**Target, a nucleotidyltransferase from Bacillota:** MDNREISERINRFVESVIPEYNPEKIVLYGSYAKGTNNENSDIDIAIIVDEVKGSFLEKEARLYKIRRNIDSNIEPILIEKNSDRSGFLNHILSYGQILFSR

**Starting binder, a nanobody:** QVQLQESGGGLVQAGGSLRLSCAAAGRTSDIYSMGWFRQAPGKEREFVGTMNLRDGITYYADSVKGRFIISRDNAKNTVYLQMNSLKPEDTAVYYCAARAPGEGPYVFDFYWGQGTQVTVSS

Predicted structure:
Amino acid sequence: MDNREISERINRFVESVIPEYNPEKIVLYGSYAKGTNNENSDIDIAIIVDEVKGSFLEKEARLYKIRRNIDSNIEPILIEKNSDRSGFLNHILSYGQILFSR
Amino acid sequence: QVQLQESGGGLVQAGGSLRLSCAAAGRTSDIYSMGWFRQAPGKEREFVGTMNLRDGITYYADSVKGRFIISRDNAKNTVYLQMNSLKPEDTAVYYCAARAPGEGPYVFDFYWGQGTQVTVSS
């Protein structure tokens, strides 16, 4: 599987997430964004939203249902843009690759 | 580079229909998907619908499912949004959007039109 096939799977995931989450940004981070990935690496994707309406746990679990028929290596995380207490969001934005921006 | 131009906006009574068009020009052969977002006054831009241009699969926001239909004309590199059963809450500026590969293996370029106003009167 080459980079083109991986890129297409990422794009399918992004296209599926946008209508359900109306995200501000979707960001590829981790080893794939750094170019240090191997065949066992997770595809780390952050879904950045203004706020989560309803259950955060349910909305995050839904991302795993979406990836189910696309690529099991996709590791999604849901982030509210104003909830960056650890600095994690700022960190991944410093080097991550923007997959979608509203 | 891709350039997008929307057309077809206007004033319509509730219950009516409009069809928006989005013509793509430039390097159009690489476009993955084209779709529609909208922004009502005082609100953030929100997703309306998209079409994957390789397999024709469409996705819609729940608020428009069953009322809005995306189609295309491959000969003109044009995507349409047929808006039926319009409601006052559909009033917004509608933007065409396109996604295409960028430089690098996972990079995407995003293109936006200038927007076309849709006003639905009660």

Every binding effect described here is a computer prediction, as are the structures; none of it has been measured. Residues are numbered sequentially along each chain.

## Trial 1: Arg54Ser

Each substitution is made in the parent sequence, meaning the best design so far, which for now is the starting binder. Arg54 sits in CDR2, the second binding loop. The model cannot place this parent on the target with confidence, so what Arg54 touches is unknown. Will Arg54Ser let the binder engage the target more strongly?

Prediction: No, less strongly. The parent stays as it was. Ser54 has no reliable placement either. The change swaps a long, positively charged side chain for a short neutral one, and the lost charge or reach may matter, but no contact confirms it.

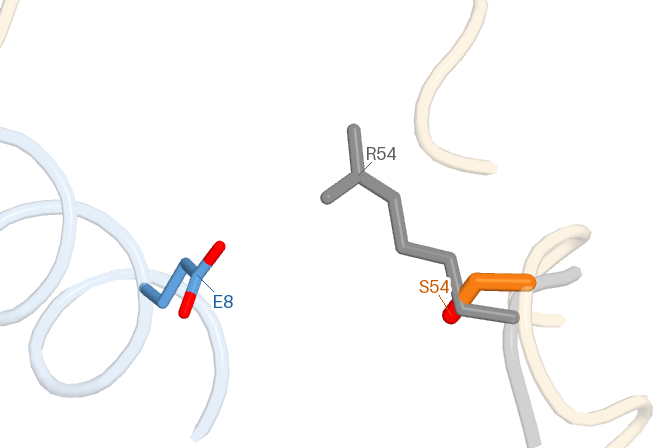
Close-up of Arg54Ser, with the old side chain in gray, the new one in orange and the target's Glu8 in blue. In every panel, a dashed line is a polar contact in that particular model; some don't hold up in repeat predictions, and the text doesn't count them.

## Trial 2: Tyr106Ser

Tyr106 lies in CDR3, the third binding loop, and its partners in the parent are equally uncertain. Is Tyr106Ser likely to strengthen binding?

Prediction: No, it probably weakens it. The substitution is dropped. Ser106 cannot be placed confidently. Serine keeps a hydroxyl but loses the aromatic ring, so the ring is probably the part that is missed.

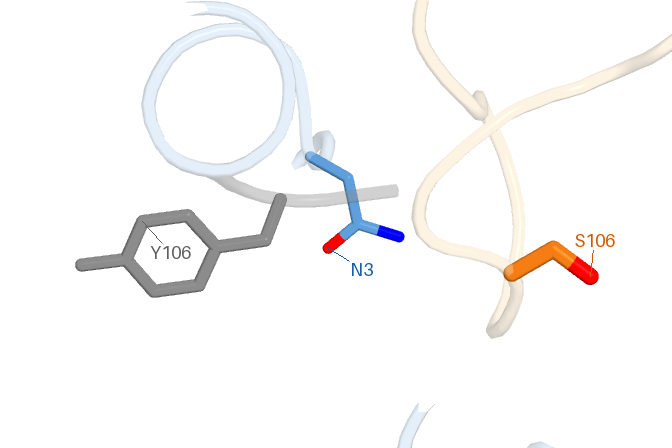
Close-up of Tyr106Ser near the target's Asn3, with the old binder laid onto the new pose.

## Trial 3: Ser33Asp

Ser33 is in CDR1, the first binding loop. Its surroundings in the parent are not resolved. Is Ser33Asp expected to be affinity-enhancing or affinity-reducing?

Prediction: Expected to be reducing. Ser33 is kept. The model gives no trustworthy contact for Asp33. A likely reason is that a full charge is costly here unless the target supplies a partner for it.

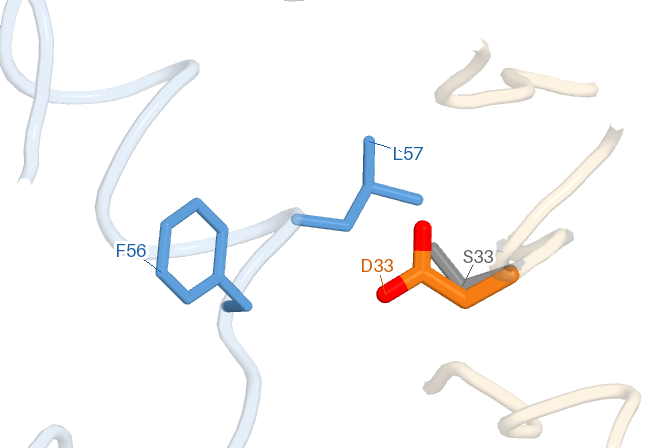
Close-up of Ser33Asp near the target's Phe56 and Leu57, with the old binder laid onto the new pose.

## Trial 4: Ser33Gly

The same CDR1 position is now stripped of its side chain, again from a parent whose contacts there are unknown. Is the Ser33Gly variant predicted to bind the target less well than the parent sequence?

Prediction: No, about as well. With no gain, the parent is retained. Gly33 holds no lasting contact with the target. The serine side chain may therefore contribute little in this parent.

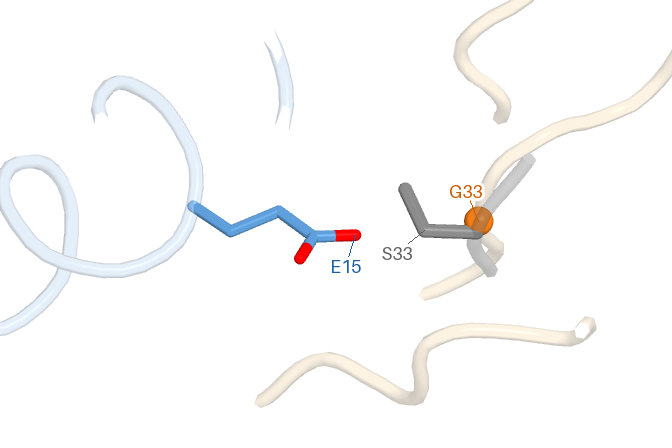
Close-up of Ser33Gly near the target's Glu15.

## Trial 5: Tyr106Ala

Back in CDR3, Tyr106 is cut down to a small nonpolar residue. The parent still offers no dependable contacts for it. Will Tyr106Ala let the binder engage the target more strongly?

Prediction: No, less strongly. Tyr106 remains. Ala106 has no confident placement. Alanine is nonpolar but small, so what this position seems to lack, as with serine, is the bulk of an aromatic ring.

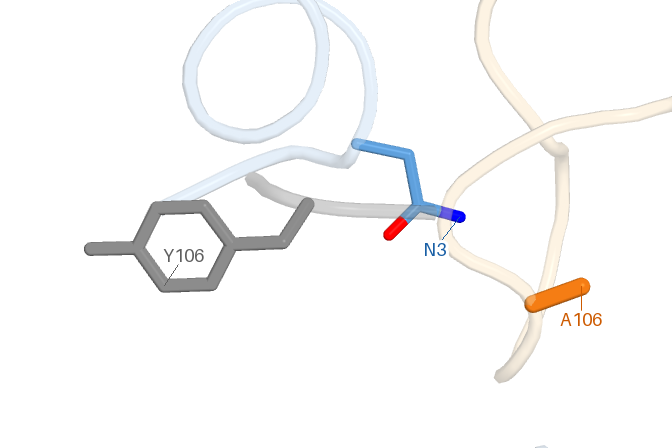
Close-up of Tyr106Ala near the target's Asn3, with the old binder laid onto the new pose.

## Trial 6: Ser33Tyr

Here CDR1 position 33 receives a large aromatic side chain in place of a serine whose contacts are unclear. Is Ser33Tyr likely to strengthen binding?

Prediction: No, it probably weakens it. The parent is unchanged. Tyr33 is not placed reliably. Its bulk may simply be too much for a spot where glycine is tolerated.

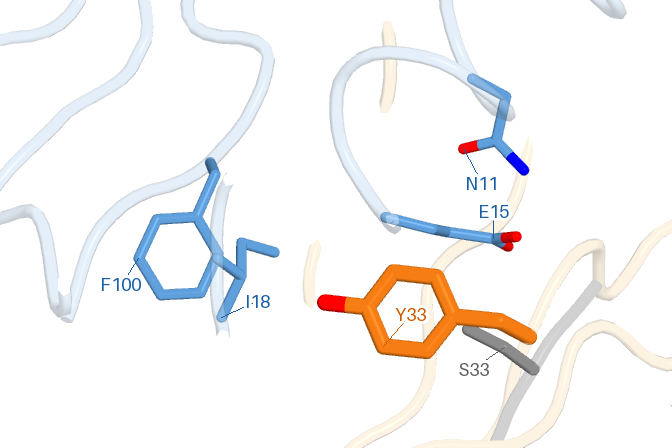
Close-up of Ser33Tyr near the target's Asn11, Glu15, Ile18 and Phe100.

## Trial 7: Arg99Tyr/Tyr106Arg

Two CDR3 residues change together: Arg99 becomes tyrosine and Tyr106 becomes arginine. Neither has a settled partner in the parent. Is Arg99Tyr/Tyr106Arg expected to be affinity-enhancing or affinity-reducing?

Prediction: Expected to be reducing. Both substitutions are discarded. Neither new residue is confidently placed. Position 106 again loses its aromatic ring, which may contribute, but the pair cannot show which change does the harm.

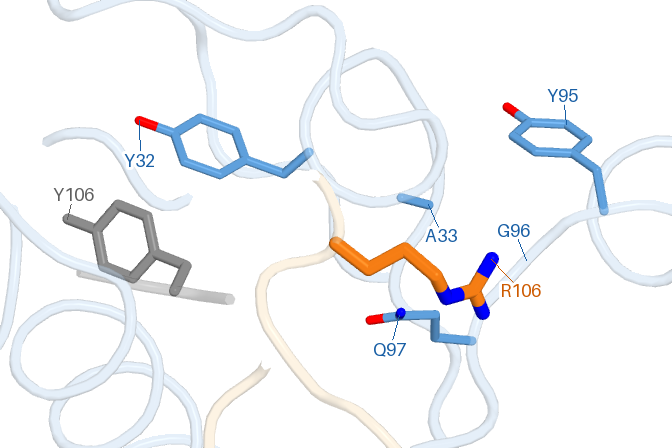
Close-up of Tyr106Arg near the target's Tyr32, Ala33, Tyr95, Gly96 and Gln97, with the old binder laid onto the new pose.

## Trial 8: Arg99Gln

Arg99 is now changed alone, to a shorter, uncharged but still polar residue. Its contacts in the parent remain unknown. Is the Arg99Gln variant predicted to bind the target less well than the parent sequence?

Prediction: Yes, less well. Arg99 stays. Gln99 gains no reliable contact in the model. Glutamine offers less reach and less surface than arginine, which may be the cost.

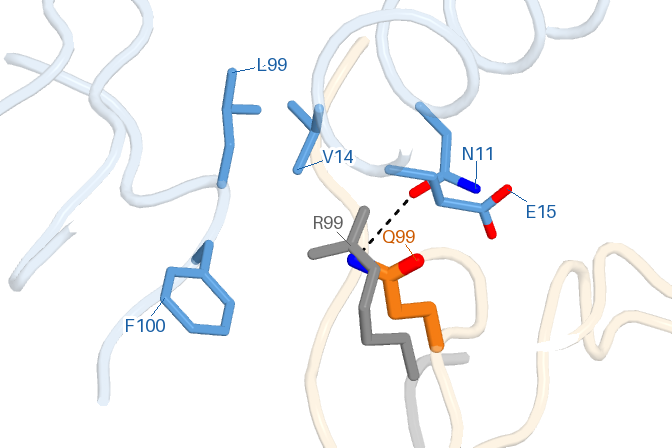
Close-up of Arg99Gln near the target's Asn11, Val14, Glu15, Leu99 and Phe100.

## Trial 9: Arg99Tyr

This trial takes one half of the earlier pair, tyrosine at CDR3 position 99, and leaves Tyr106 alone. What Arg99 meets in the parent is still unresolved. Will Arg99Tyr let the binder engage the target more strongly?

Prediction: No, less strongly. The parent keeps Arg99. Tyr99 has no firm placement, so the contacts do not explain the loss. The result does suggest that Tyr99 may have contributed to the pair's predicted weakening.

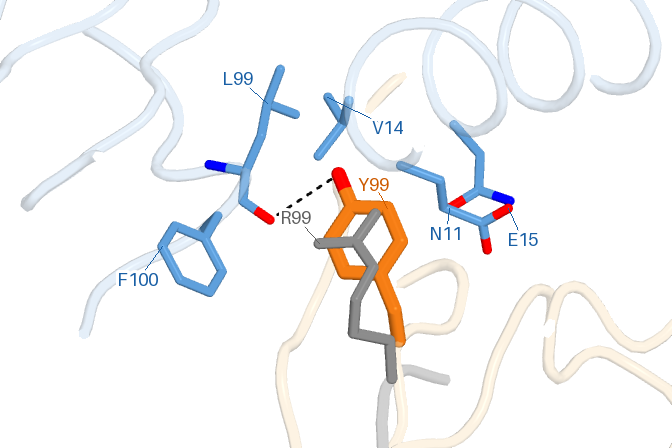
Close-up of Arg99Tyr near the target's Asn11, Val14, Glu15, Leu99 and Phe100.

## Trial 10: Ser33Arg

CDR1 position 33 now receives a long, positively charged side chain, replacing a serine with no known contacts. Is Ser33Arg likely to strengthen binding?

Prediction: No, it probably weakens it. Ser33 is retained. Arg33 is not confidently placed. Since both a negative and a positive charge are predicted to hurt here, the position probably prefers a small, uncharged residue.

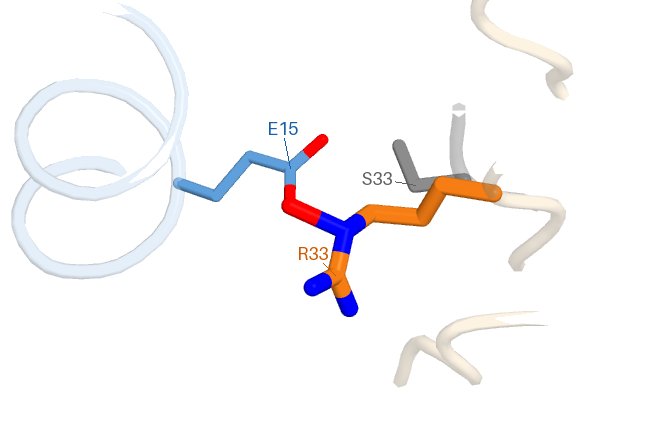
Close-up of Ser33Arg near the target's Glu15.

## Trial 11: Ser33Thr/Tyr106Phe

Two loops change at once: Ser33 in CDR1 becomes threonine, and Tyr106 in CDR3 becomes phenylalanine. The parent gives no reliable contacts for either. Is Ser33Thr/Tyr106Phe expected to be affinity-enhancing or affinity-reducing?

Prediction: Expected to be strongly enhancing. Both substitutions are carried forward into a new parent sequence. The binder now settles into a confident position: Thr33 hydrogen-bonds to the target's Glu15, and Phe106 rests against Asn3, Ile6, Leu28 and Tyr32. Phenylalanine keeps the ring and sheds the hydroxyl, which probably suits this partly greasy patch, though the two changes cannot be credited separately.

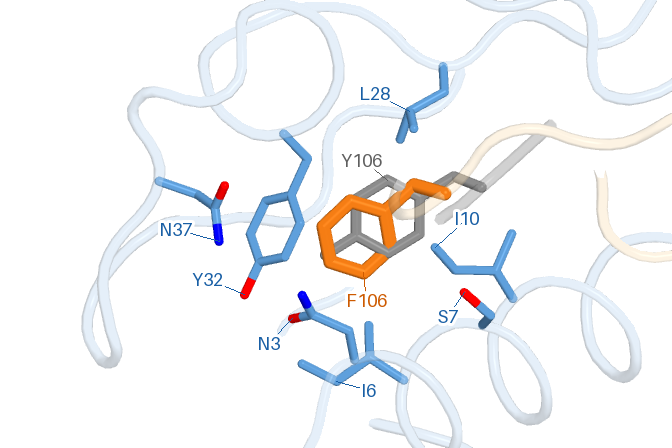
Close-up of Tyr106Phe near the target's Asn3, Ile6, Ser7, Ile10, Leu28, Tyr32 and Asn37.

## Trial 12: Tyr32Asn/Val107Leu

In the new parent, Tyr32 of CDR1 lies against the target's Glu8 and Asn11, while Val107 of CDR3 only grazes Gln97. They become asparagine and leucine. Is the Tyr32Asn/Val107Leu variant predicted to bind the target less well than the parent sequence?

Prediction: Yes, far less well. Neither change is kept. The confident placement is lost for both residues. Asparagine gives up tyrosine's large, partly nonpolar surface, a plausible cause, but the share due to Leu107 is unknown.

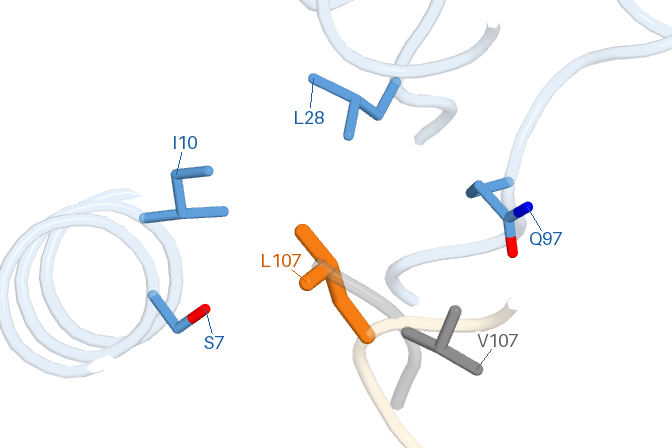
Close-up of Val107Leu near the target's Ser7, Ile10, Leu28 and Gln97, with the variant laid onto the earlier design's pose.

## Trial 13: Tyr32Leu

Tyr32, resting on the target's Glu8 and Asn11, is now changed alone. Will Tyr32Leu let the binder engage the target more strongly?

Prediction: No, about as strongly. The parent keeps Tyr32. Leu32 still meets Asn11 but not Glu8. Elsewhere, Phe106 takes over contacts with Ser7 and Ile10 that Phe108 gives up, and the backbone of Phe47 gains a hydrogen bond to Asn22. Leucine probably retains enough nonpolar surface to stand in for the ring.

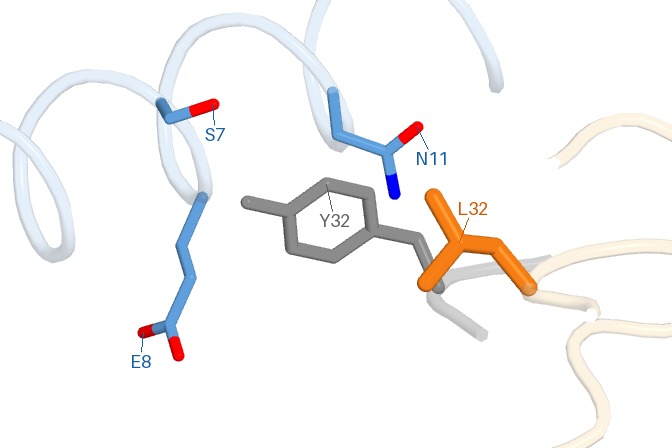
Close-up of Tyr32Leu near the target's Ser7, Glu8 and Asn11.

## Trial 14: Arg99Trp

With a confident parent, Arg99 in CDR3 can be seen hydrogen-bonding to the target's Asn11 and lying along Val14. Is Arg99Trp likely to strengthen binding?

Prediction: Yes, likely. Trp99 is carried forward into the parent sequence. It keeps the hydrogen bond to Asn11 and now covers Ile18. Its broad, mostly nonpolar ring system probably suits this surface better than a charge does. Tyrosine, smaller and more polar, did not help in the starting binder.

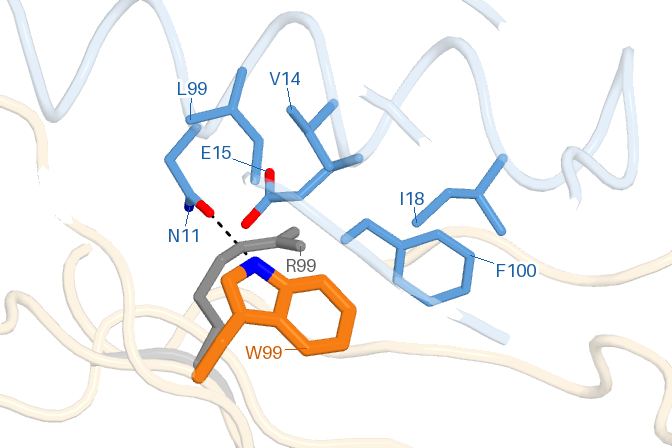
Close-up of Arg99Trp near the target's Asn11, Val14, Glu15, Ile18, Leu99 and Phe100.

## Trial 15: Phe106Tyr/Phe108Ser

Both residues are in CDR3. Phe106 sits against the target's Asn3, Ile6 and Tyr32; Phe108 meets Ser7, Ile10, Asn11 and Leu99. They become tyrosine and serine. Is Phe106Tyr/Phe108Ser expected to be affinity-enhancing or affinity-reducing?

Prediction: Expected to be strongly reducing. The parent is left alone. Tyr106 keeps its neighbors, adds Asn37 and hydrogen-bonds to Asn3 and Asn37. Pro105 also gains contacts with Asn3 and Ser7. Yet Ser108 has only a faint touch on Asn11, and the binder's Asp55 loses its salt bridge with Arg12. Trading a large nonpolar residue for small, polar serine is a likely cause, though the pair leaves this unproven.

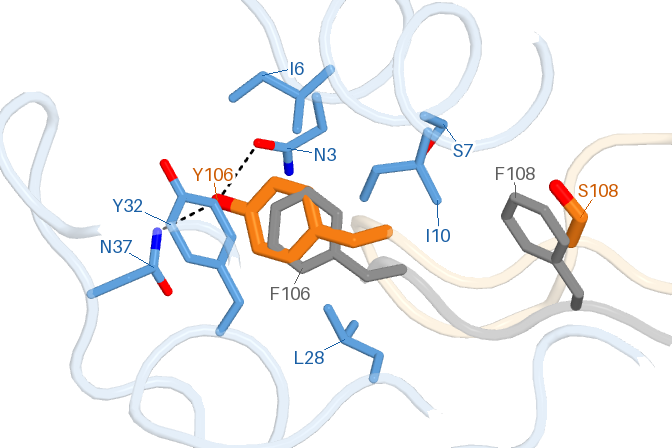
Close-up of Phe106Tyr/Phe108Ser near the target's Asn3, Ile6, Ser7, Ile10, Leu28, Tyr32 and Asn37.

## Trial 16: Ile57Ala/Val107Tyr

Ile57 in CDR2 and Val107 in CDR3 both touch the target lightly, at Arg12 and Gln97 respectively. They become alanine and tyrosine. Is the Ile57Ala/Val107Tyr variant predicted to bind the target less well than the parent sequence?

Prediction: No, about as well. Neither substitution is adopted. Ala57 still skims Arg12. Tyr107 reaches Asn3, Ile6 and Tyr32, and its backbone hydrogen-bonds to Ser7 and Gln97. The binder's Asp30 also gains a salt bridge with Arg4. Meanwhile, Phe106 leaves Asn3 and Ile6 for Gln97, and Thr33 no longer rests on Glu15. The new contacts may largely replace the old ones.

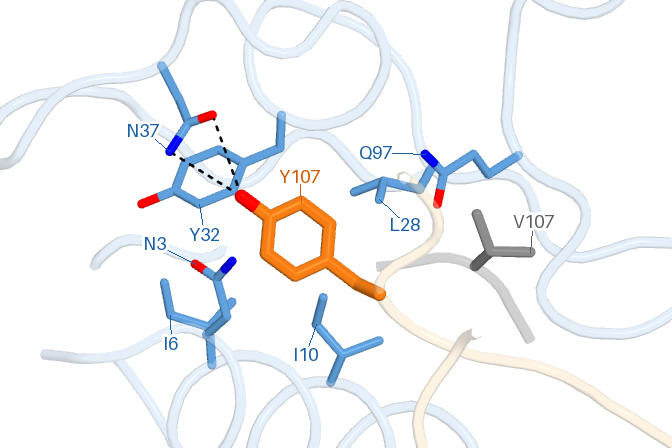
Close-up of Val107Tyr near the target's Asn3, Ile6, Ile10, Leu28, Tyr32, Asn37 and Gln97.

## Trial 17: Asp55Gln

Asp55, in CDR2, forms a salt bridge with the target's Arg12. Will Asp55Gln let the binder engage the target more strongly?

Prediction: No, far less strongly. Asp55 is kept. Gln55 has no confident placement. Glutamine is polar but uncharged, so it cannot form a salt bridge with Arg12, and that is the probable reason.

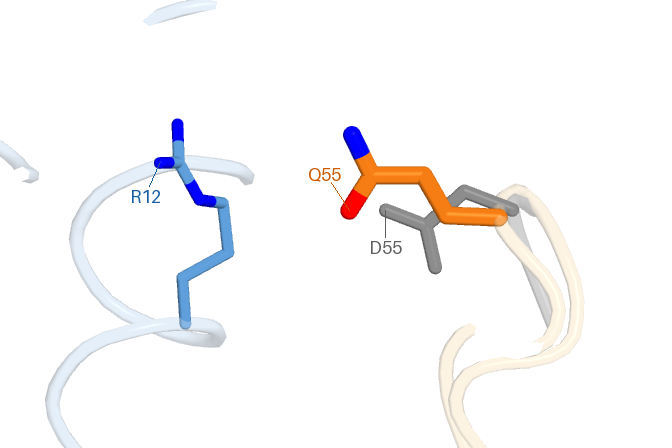
Close-up of Asp55Gln near the target's Arg12.

## Trial 18: Phe108Leu

Phe108 in CDR3 touches the target's Ser7, Ile10, Asn11 and Leu99. Is Phe108Leu likely to strengthen binding?

Prediction: Yes, likely, and by a large margin. Leu108 is carried forward. It touches only Asn11 and Leu99, but Asp30 now pairs with Arg4, and Tyr32 hydrogen-bonds to Ser7 and rests on it. Phe106 gives up Asn3 and Ile6, and Thr33 its packing against Glu15. Leucine, smaller yet still nonpolar, may let the neighboring residues resettle. The contacts do not fully explain so large a gain, since similar changes at Asp30 and Tyr32 came with no improvement in the Ile57Ala/Val107Tyr trial.

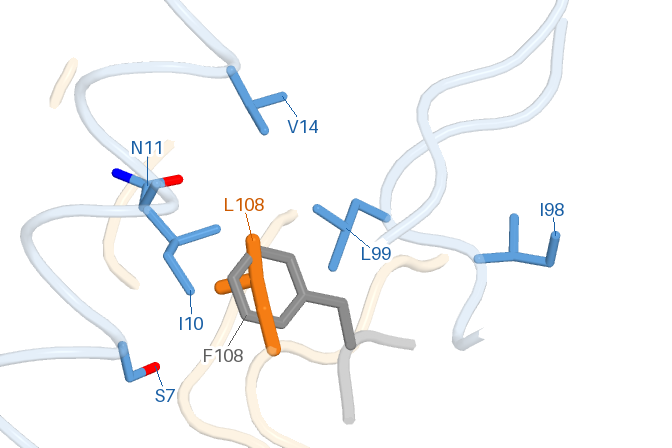
Close-up of Phe108Leu near the target's Ser7, Ile10, Asn11, Val14, Ile98 and Leu99.

## The best design

The best design carries Ser33Thr, Arg99Trp, Tyr106Phe and Phe108Leu, and is predicted to bind far better than the starting binder.

**Best binder:** QVQLQESGGGLVQAGGSLRLSCAAAGRTSDIYTMGWFRQAPGKEREFVGTMNLRDGITYYADSVKGRFIISRDNAKNTVYLQMNSLKPEDTAVYYCAAWAPGEGPFVLDFYWGQGTQVTVSS

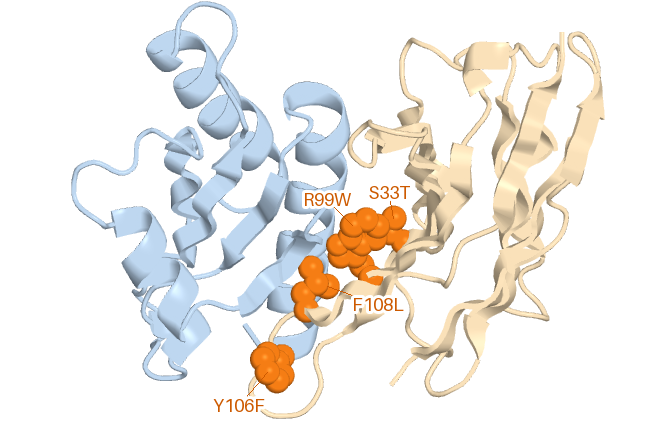
The whole final complex, with the target in pale blue, the binder in pale orange and the side chains that differ from the start as orange spheres.

## What this target wants from a binder

The predictions favor a mostly nonpolar CDR3 flanked by well-placed polar and charged residues. Position 99 favors tryptophan, which covers the target's Val14, Ile18 and Phe100; glutamine and tyrosine fared worse, though in the starting binder. Position 108 favors leucine, against Asn11 and Leu99. Position 106 appears to want an aromatic ring, probably phenylalanine, although its gain came together with Thr33. Small residues there are best avoided.

Around that core, Asp55 should keep its negative charge for Arg12. Asp30 makes a similar pairing with Arg4, but it was never varied. Position 33 wants something small and uncharged: threonine can hydrogen-bond to Asn11 and Glu15, while either charge, or a bulky tyrosine, is predicted to hurt. Position 32 tolerates tyrosine or leucine; asparagine is doubtful, having been tried only alongside Leu107. Val107 works largely through its backbone, which hydrogen-bonds to Ser7 and Gln97.

The framework helps too. Phe37 and Trp112 both lie against Phe100, and Glu44 pairs with Arg102, although it also sits near the like-charged Asp50. That makes position 44 a reasonable, untested place to look next.